The target is a subtilisin inhibitor-like protein from asterids.

Target sequence: MAEKNKEKELSEESPMEPLNIIGFPGHATGKTSWAEVVGLTAEEAERKIKEEMAGVQIQIVPQDAFVTMDYQSNRVRIFVDSSGKVTKPPRIG

Starting minibinder: QSELKLIEEFYSNPDVFENYDKATPEQFELVLKELIEIEKKFPELKKIIKENIEYLYYELDEKVKKTGNKKYEKLKEIAYYYILAQ

This is the structural model for those sequences.
């Protein structure tokens, strides 16, 4: 039920060039979450997200900590357990 | 606008709400203020913000029942009046 986040590319399927020039919100591919980093360390997840979203502000958050609800388009929170492993897909916000 | 869509998604599934049973009165107050400010900035999100404030109201009500703490009670009243004003 969550396919509304994908905008169909109007352009052809030509190969995408390096993505490092894109850094805010919804970088050019429209990616807004990083489910593939669940279970990785926060450091590994941070590196991957920064590779894909230049200039992003990373906030490492214990999964049982209270967080603010102030949406920020250039922030990705990484929720971690007591071992420092990512527990939920990080997402923009 | 794709930014508005992202904001809408952020407030539609707020994983952060799972930890409200541990929240202090000061944390509830901060979140309530933040929700009110985002509604002012994006009036088109009024319905979703109201739903978030309704959830805070229910969590505050549980805190009042469990603790009797007047700080939670005052925040519950603020949330209640905000919901009615919508």

All structures and binding outcomes described here come from computation, not measurement.

## Round 1: N19Q

N19Q is expected to help and becomes the incumbent, the best design so far and the basis for the next substitution. In binder helix 2, either amide hydrogen-bonds to the backbone of target Q63 and A65 and rests against D64. The longer glutamine also packs against Q63, which may explain the gain. Elsewhere, binder E9 gains a backbone hydrogen bond with target R91, while binder E18 loses its salt bridge to target K88.

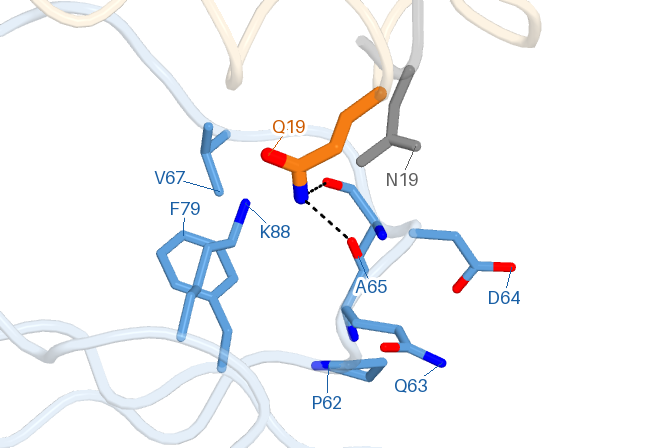
N19Q, with the old side chain gray, the new one orange, and target residues including Q63, D64 and A65 blue. Throughout, dashed lines are the polar contacts of just the one model drawn; the description keeps to bonds found in a majority of the models.

## Round 2: N13E

With N13E, predicted binding is weaker. This binder loop residue goes from grazing target R91 to forming a salt bridge with it, but binder E9 loses its hydrogen bond to R91, and binder E34 loses its bond to the target M69 backbone. The new charge pair apparently does not repay those losses.

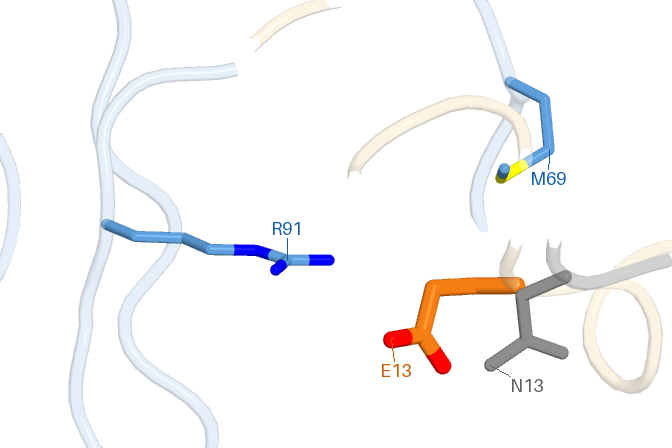
N13E near target M69 and R91, with the old binder overlaid on the new pose.

## Round 3: N13Q

N13Q makes the modelled interaction much weaker. The glutamine only brushes target M69, the binder shifts, and binder E34 loses both its packing and its hydrogen bond with M69. Since both longer replacements hurt, charged or not, the short asparagine may help shape the loop leading into helix 2. N13 stays.

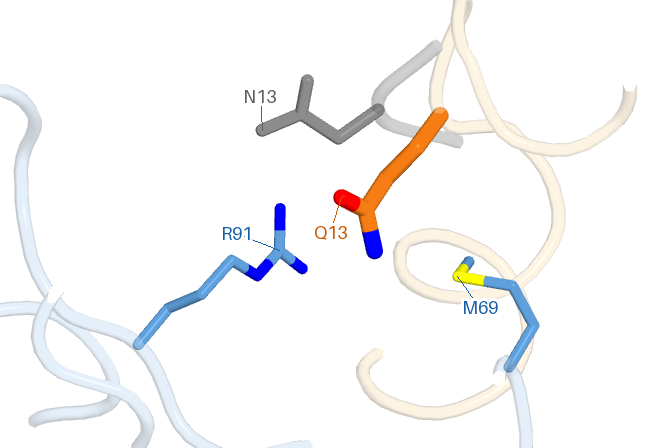
N13Q beside target M69 and R91.

## Round 4: Q19W

The calculation strongly disfavors Q19W. Binder Q19 hydrogen-bonds to the backbone of target Q63 and A65, whereas the variant has no reliable binding arrangement to inspect. A bulky indole probably cannot stand in for a slender amide along this stretch of backbone.

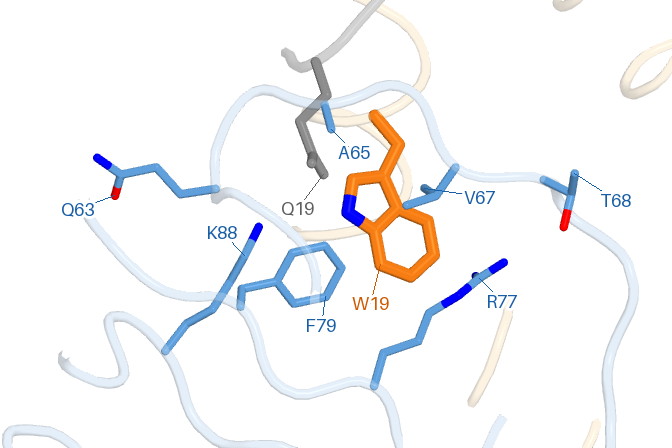
Q19W superimposed on the earlier pose, near target Q63, A65 and V67.

## Round 5: I7N+A23V

I7N+A23V is expected to hurt badly. In the incumbent, I7 in helix 1 lies against target Y71, and the binder's loop residue A23 skims target F66. The variant cannot be placed with confidence. Losing a nonpolar partner for Y71 is a plausible cause, but so is crowding by valine, and this pair does not separate them.

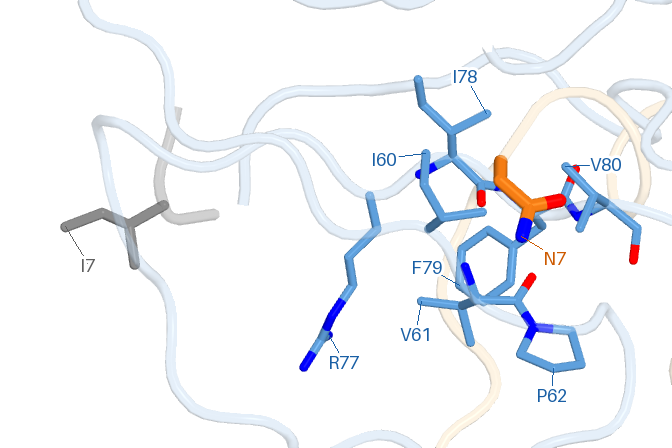
I7N overlaid on the earlier pose, with target residues including I60, V61, R77 and F79.

## Round 6: Y11F

For Y11F, predicted binding is much weaker. Binder Y11, in helix 1, packs against target M69 and Y71 and hydrogen-bonds to their backbone. Phenylalanine lacks only the hydroxyl, yet no dependable complex emerges, which suggests that this polar group helps anchor the binder.

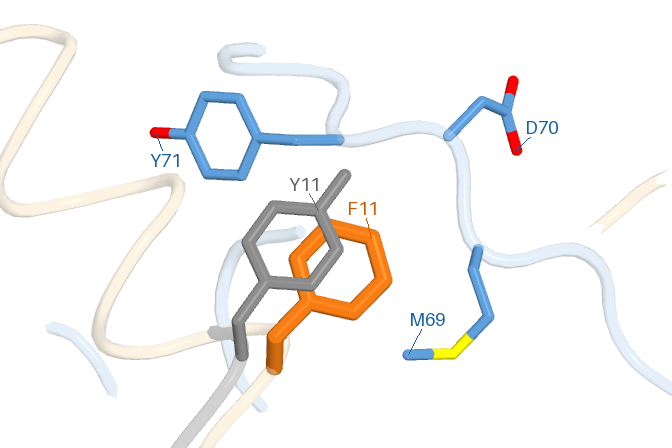
Y11F placed on the earlier pose beside target M69, D70 and Y71.

## Round 7: I7M+V16F

With I7M+V16F, the modelled interaction gets stronger, and both substitutions join the incumbent. Binder M7 keeps the contact with target Y71. In helix 2, V16 meets only target M69, while F16 reaches target V67 as well. Binder L6 also gains Y71, and binder Y20 moves from target F66 to M69. Broader coverage of this nonpolar surface is a likely benefit, though neither substitution can be credited alone.

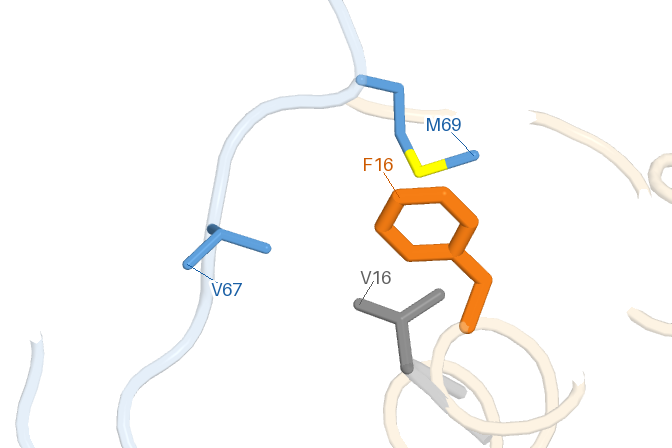
V16F next to target V67 and M69.

## Round 8: M7W

M7W is heavily disfavored by the calculation. Tryptophan sits against target Y71 just as methionine does, while binder E34 loses its packing with target M69. The rigid ring may fit less easily than a flexible chain, but the contacts do not explain so large a drop.

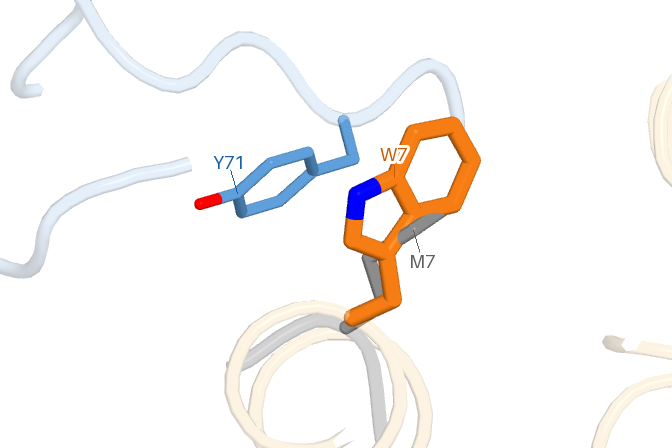
M7W beside target Y71.

## Round 9: M7I+Q19N

M7I+Q19N weakens predicted binding. Both substitutions restore starting residues, and binder I7 still meets target Y71. Binder Q19, which by now lies against target F66 and hydrogen-bonds to the V67 backbone, gives way to an asparagine bonded to the Q63 and A65 backbone. Even the return of the salt bridge from binder E18 to target K88 does not compensate. M7 and Q19 stay, their separate contributions unresolved.

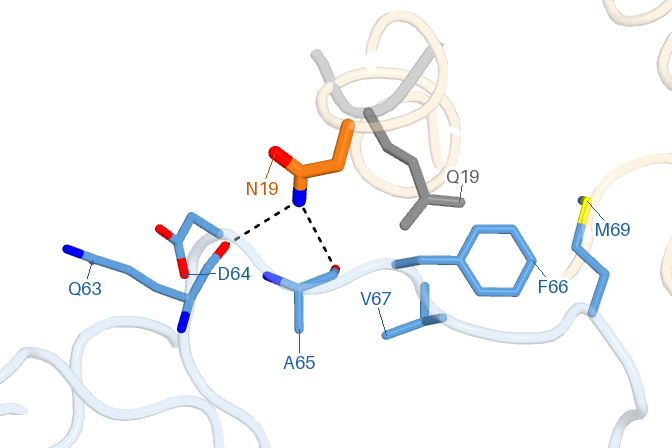
Q19N along target residues Q63 to V67.

## Round 10: E34L

E34L is expected to hurt severely. Binder E34, in helix 3, contacts target T68 and M69 and hydrogen-bonds to the M69 backbone. Leucine's side chain cannot make that bond, which may be why the variant finds no convincing position on the target.

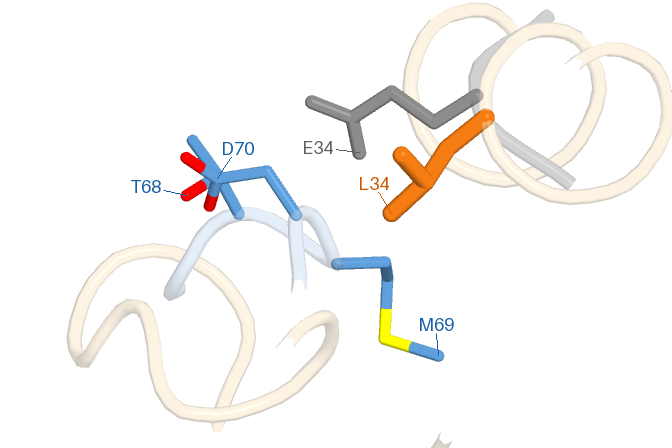
E34L superimposed on the earlier pose, near target T68, M69 and D70.

## Round 11: E34K

The modelled interaction with E34K is far weaker. A positive charge might seem attractive near target D70, but the binder's placement becomes uncertain. Lysine's side chain cannot accept a hydrogen bond, so it probably cannot replace glutamate at the target M69 backbone.

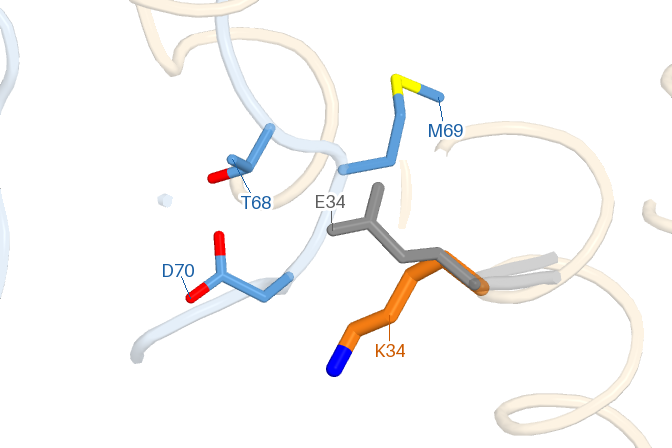
E34K overlaid on the earlier pose, with target T68, M69 and D70.

## Round 12: F10W

F10W leaves predicted binding much weaker. In helix 1, binder F10 nestles against target M69, Y71 and G93. Tryptophan keeps Y71 and G93, reaches target R91 and hydrogen-bonds to the M69 backbone, but no longer packs against M69. Binder Y20 and E34 lose their M69 packing too, and binder Y11 loses Y71. The larger ring seems to disturb more than its new bond is worth.

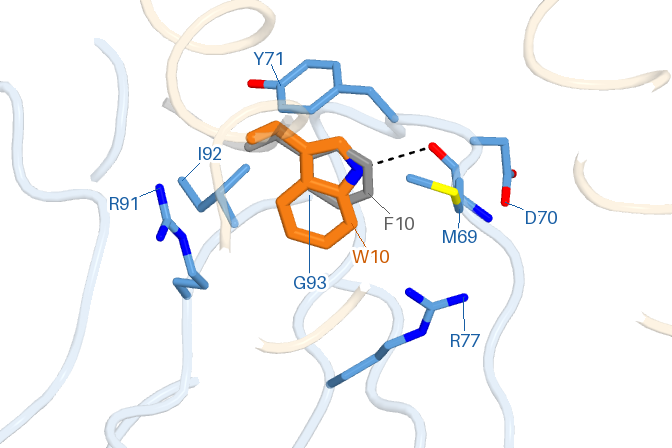
F10W among target M69, Y71, R91 and G93.

## Round 13: Q27V

Q27V is disfavored by the calculation. Either side chain at this helix 3 position contacts target F66, but binder Y20 loses touch with target M69. Valine's branching near the backbone suits helices poorly and may subtly alter the fit.

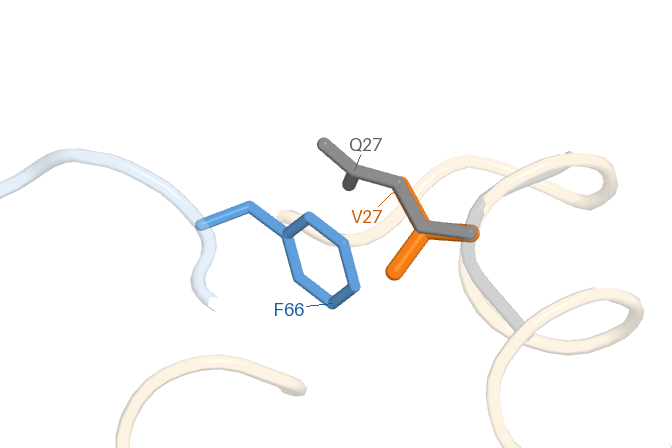
Q27V beside target F66, with the old binder overlaid on the new pose.

## Round 14: L6V+Y11W

L6V+Y11W is expected to hurt. In helix 1, the shorter V6 keeps target Y71 but loses target T32. Binder W11 retains the packing with target M69 and Y71 and the bond to the M69 backbone, while binder E34 loses its M69 packing. Either substitution could be responsible. Unlike phenylalanine, tryptophan can donate a side-chain hydrogen bond, perhaps explaining why this setback is milder than that of Y11F.

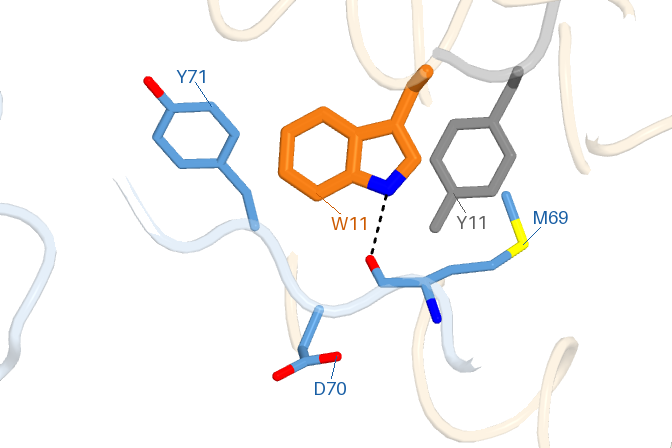
Y11W next to target M69, D70 and Y71.

## Round 15: L35F

L35F is favored by the calculation and enters the incumbent. From helix 3, leucine scarcely reaches target M69, whereas phenylalanine packs against it. Binder Y20 switches from M69 back to target F66, and binder D15 loses a salt bridge to target K88. Enclosing the methionine with an aromatic ring appears to outweigh that loss.

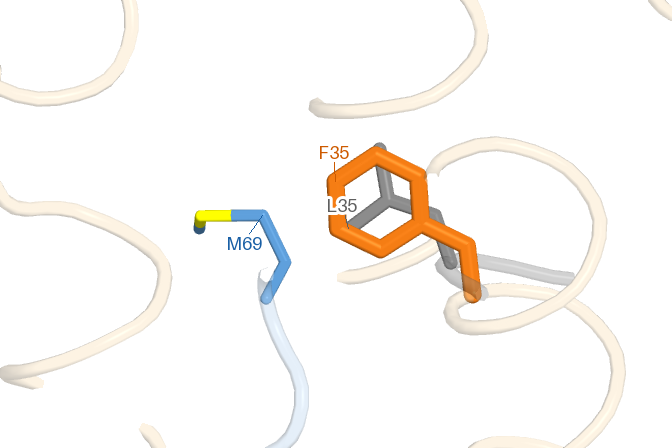
L35F beside target M69.

## Round 16: K46R+L56V

With K46R+L56V, predicted binding is essentially unchanged, and the incumbent stands. Both positions lie in helix 4 and make no lasting contact with the target before or after, consistent with the neutral result.

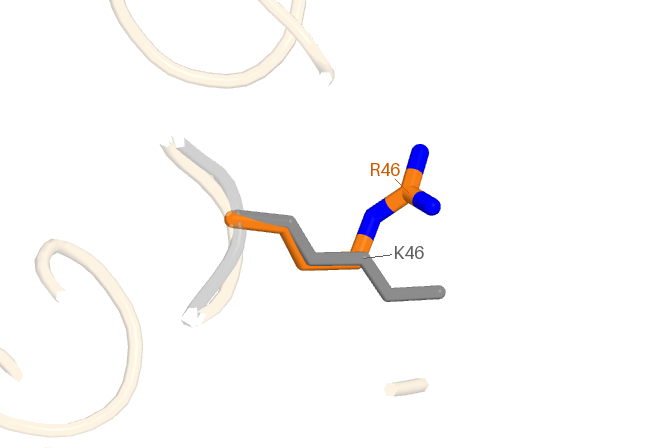
K46R with the old binder overlaid on the new pose and no target residue near enough to draw.

## Round 17: E34N

E34N makes the modelled interaction weaker. Asparagine hydrogen-bonds to the backbone of target T68 instead of M69 and gives up glutamate's packing with both. It removes the like charge near target D70, but seems too short to hold the original contacts.

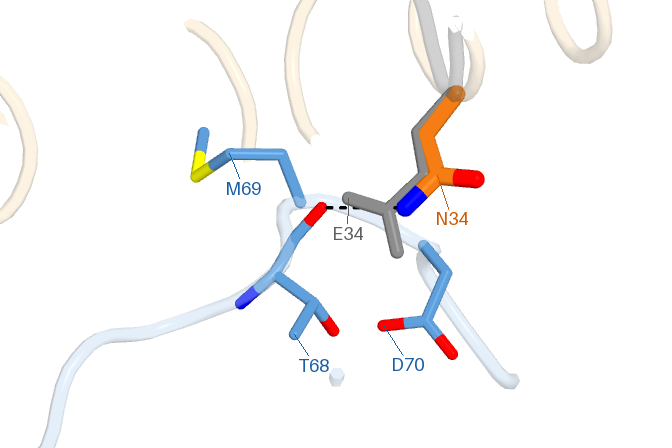
E34N near target T68, M69 and D70, with the old binder overlaid on the new pose.

## Round 18: E34Q

E34Q is expected to make little difference, so E34 stays. Glutamine keeps the packing and backbone hydrogen bond with target M69, while losing both the T68 contact and the like charge beside D70. Taken with the other variants here, this suggests that reach and the ability to accept a hydrogen bond matter more than negative charge.

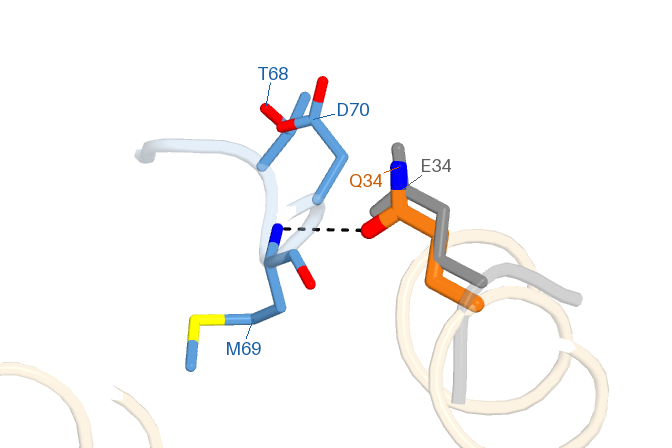
E34Q beside target T68, M69 and D70.

## What the target wants

The best design carries I7M+V16F+N19Q+L35F. Its interface is modelled with confidence, and its predicted binding is much stronger than that of the starting design.

Final sequence: QSELKLMEEFYSNPDFFEQYDKATPEQFELVLKEFIEIEKKFPELKKIIKENIEYLYYELDEKVKKTGNKKYEKLKEIAYYYILAQ

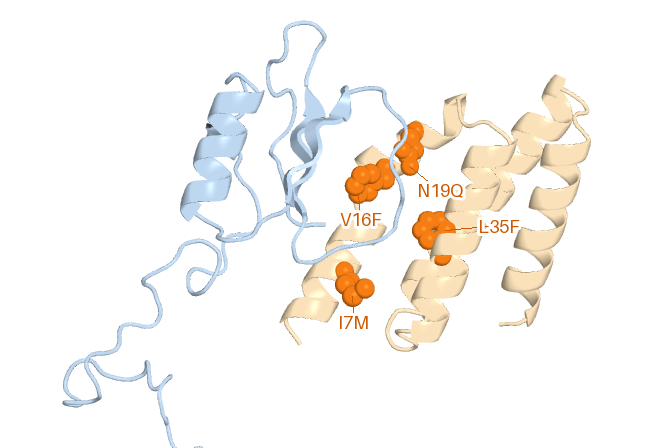
The final complex, with the target pale blue, the binder pale orange, and side chains that differ from the start as orange spheres.

The predictions favor a binder that wraps the target loop from F66 to Y71 in largely nonpolar side chains. Target M69 is the centre, surrounded by binder F10, Y11, F16, V31 and F35. Target Y71 is covered by binder L6, M7, F10 and Y11, and target F66 by binder Q19, Y20, A23, Q27 and V31. Phenylalanine suits positions 10 and 35, and the favored pairing at 7 and 16 is a flexible methionine with another phenylalanine.

The calculations also favor polar side chains that reach this loop's backbone: tyrosine at binder position 11 and glutamate or glutamine at 34 for target M69, and glutamine at 19 for target V67.

They argue against removing those hydrogen-bonding groups, putting tryptophan at binder positions 7, 10 or 19, lengthening N13 or placing valine at 27. Salt bridges to target K88 or R91 appear less valuable than a close fit around M69 that keeps its backbone hydrogen bonds intact.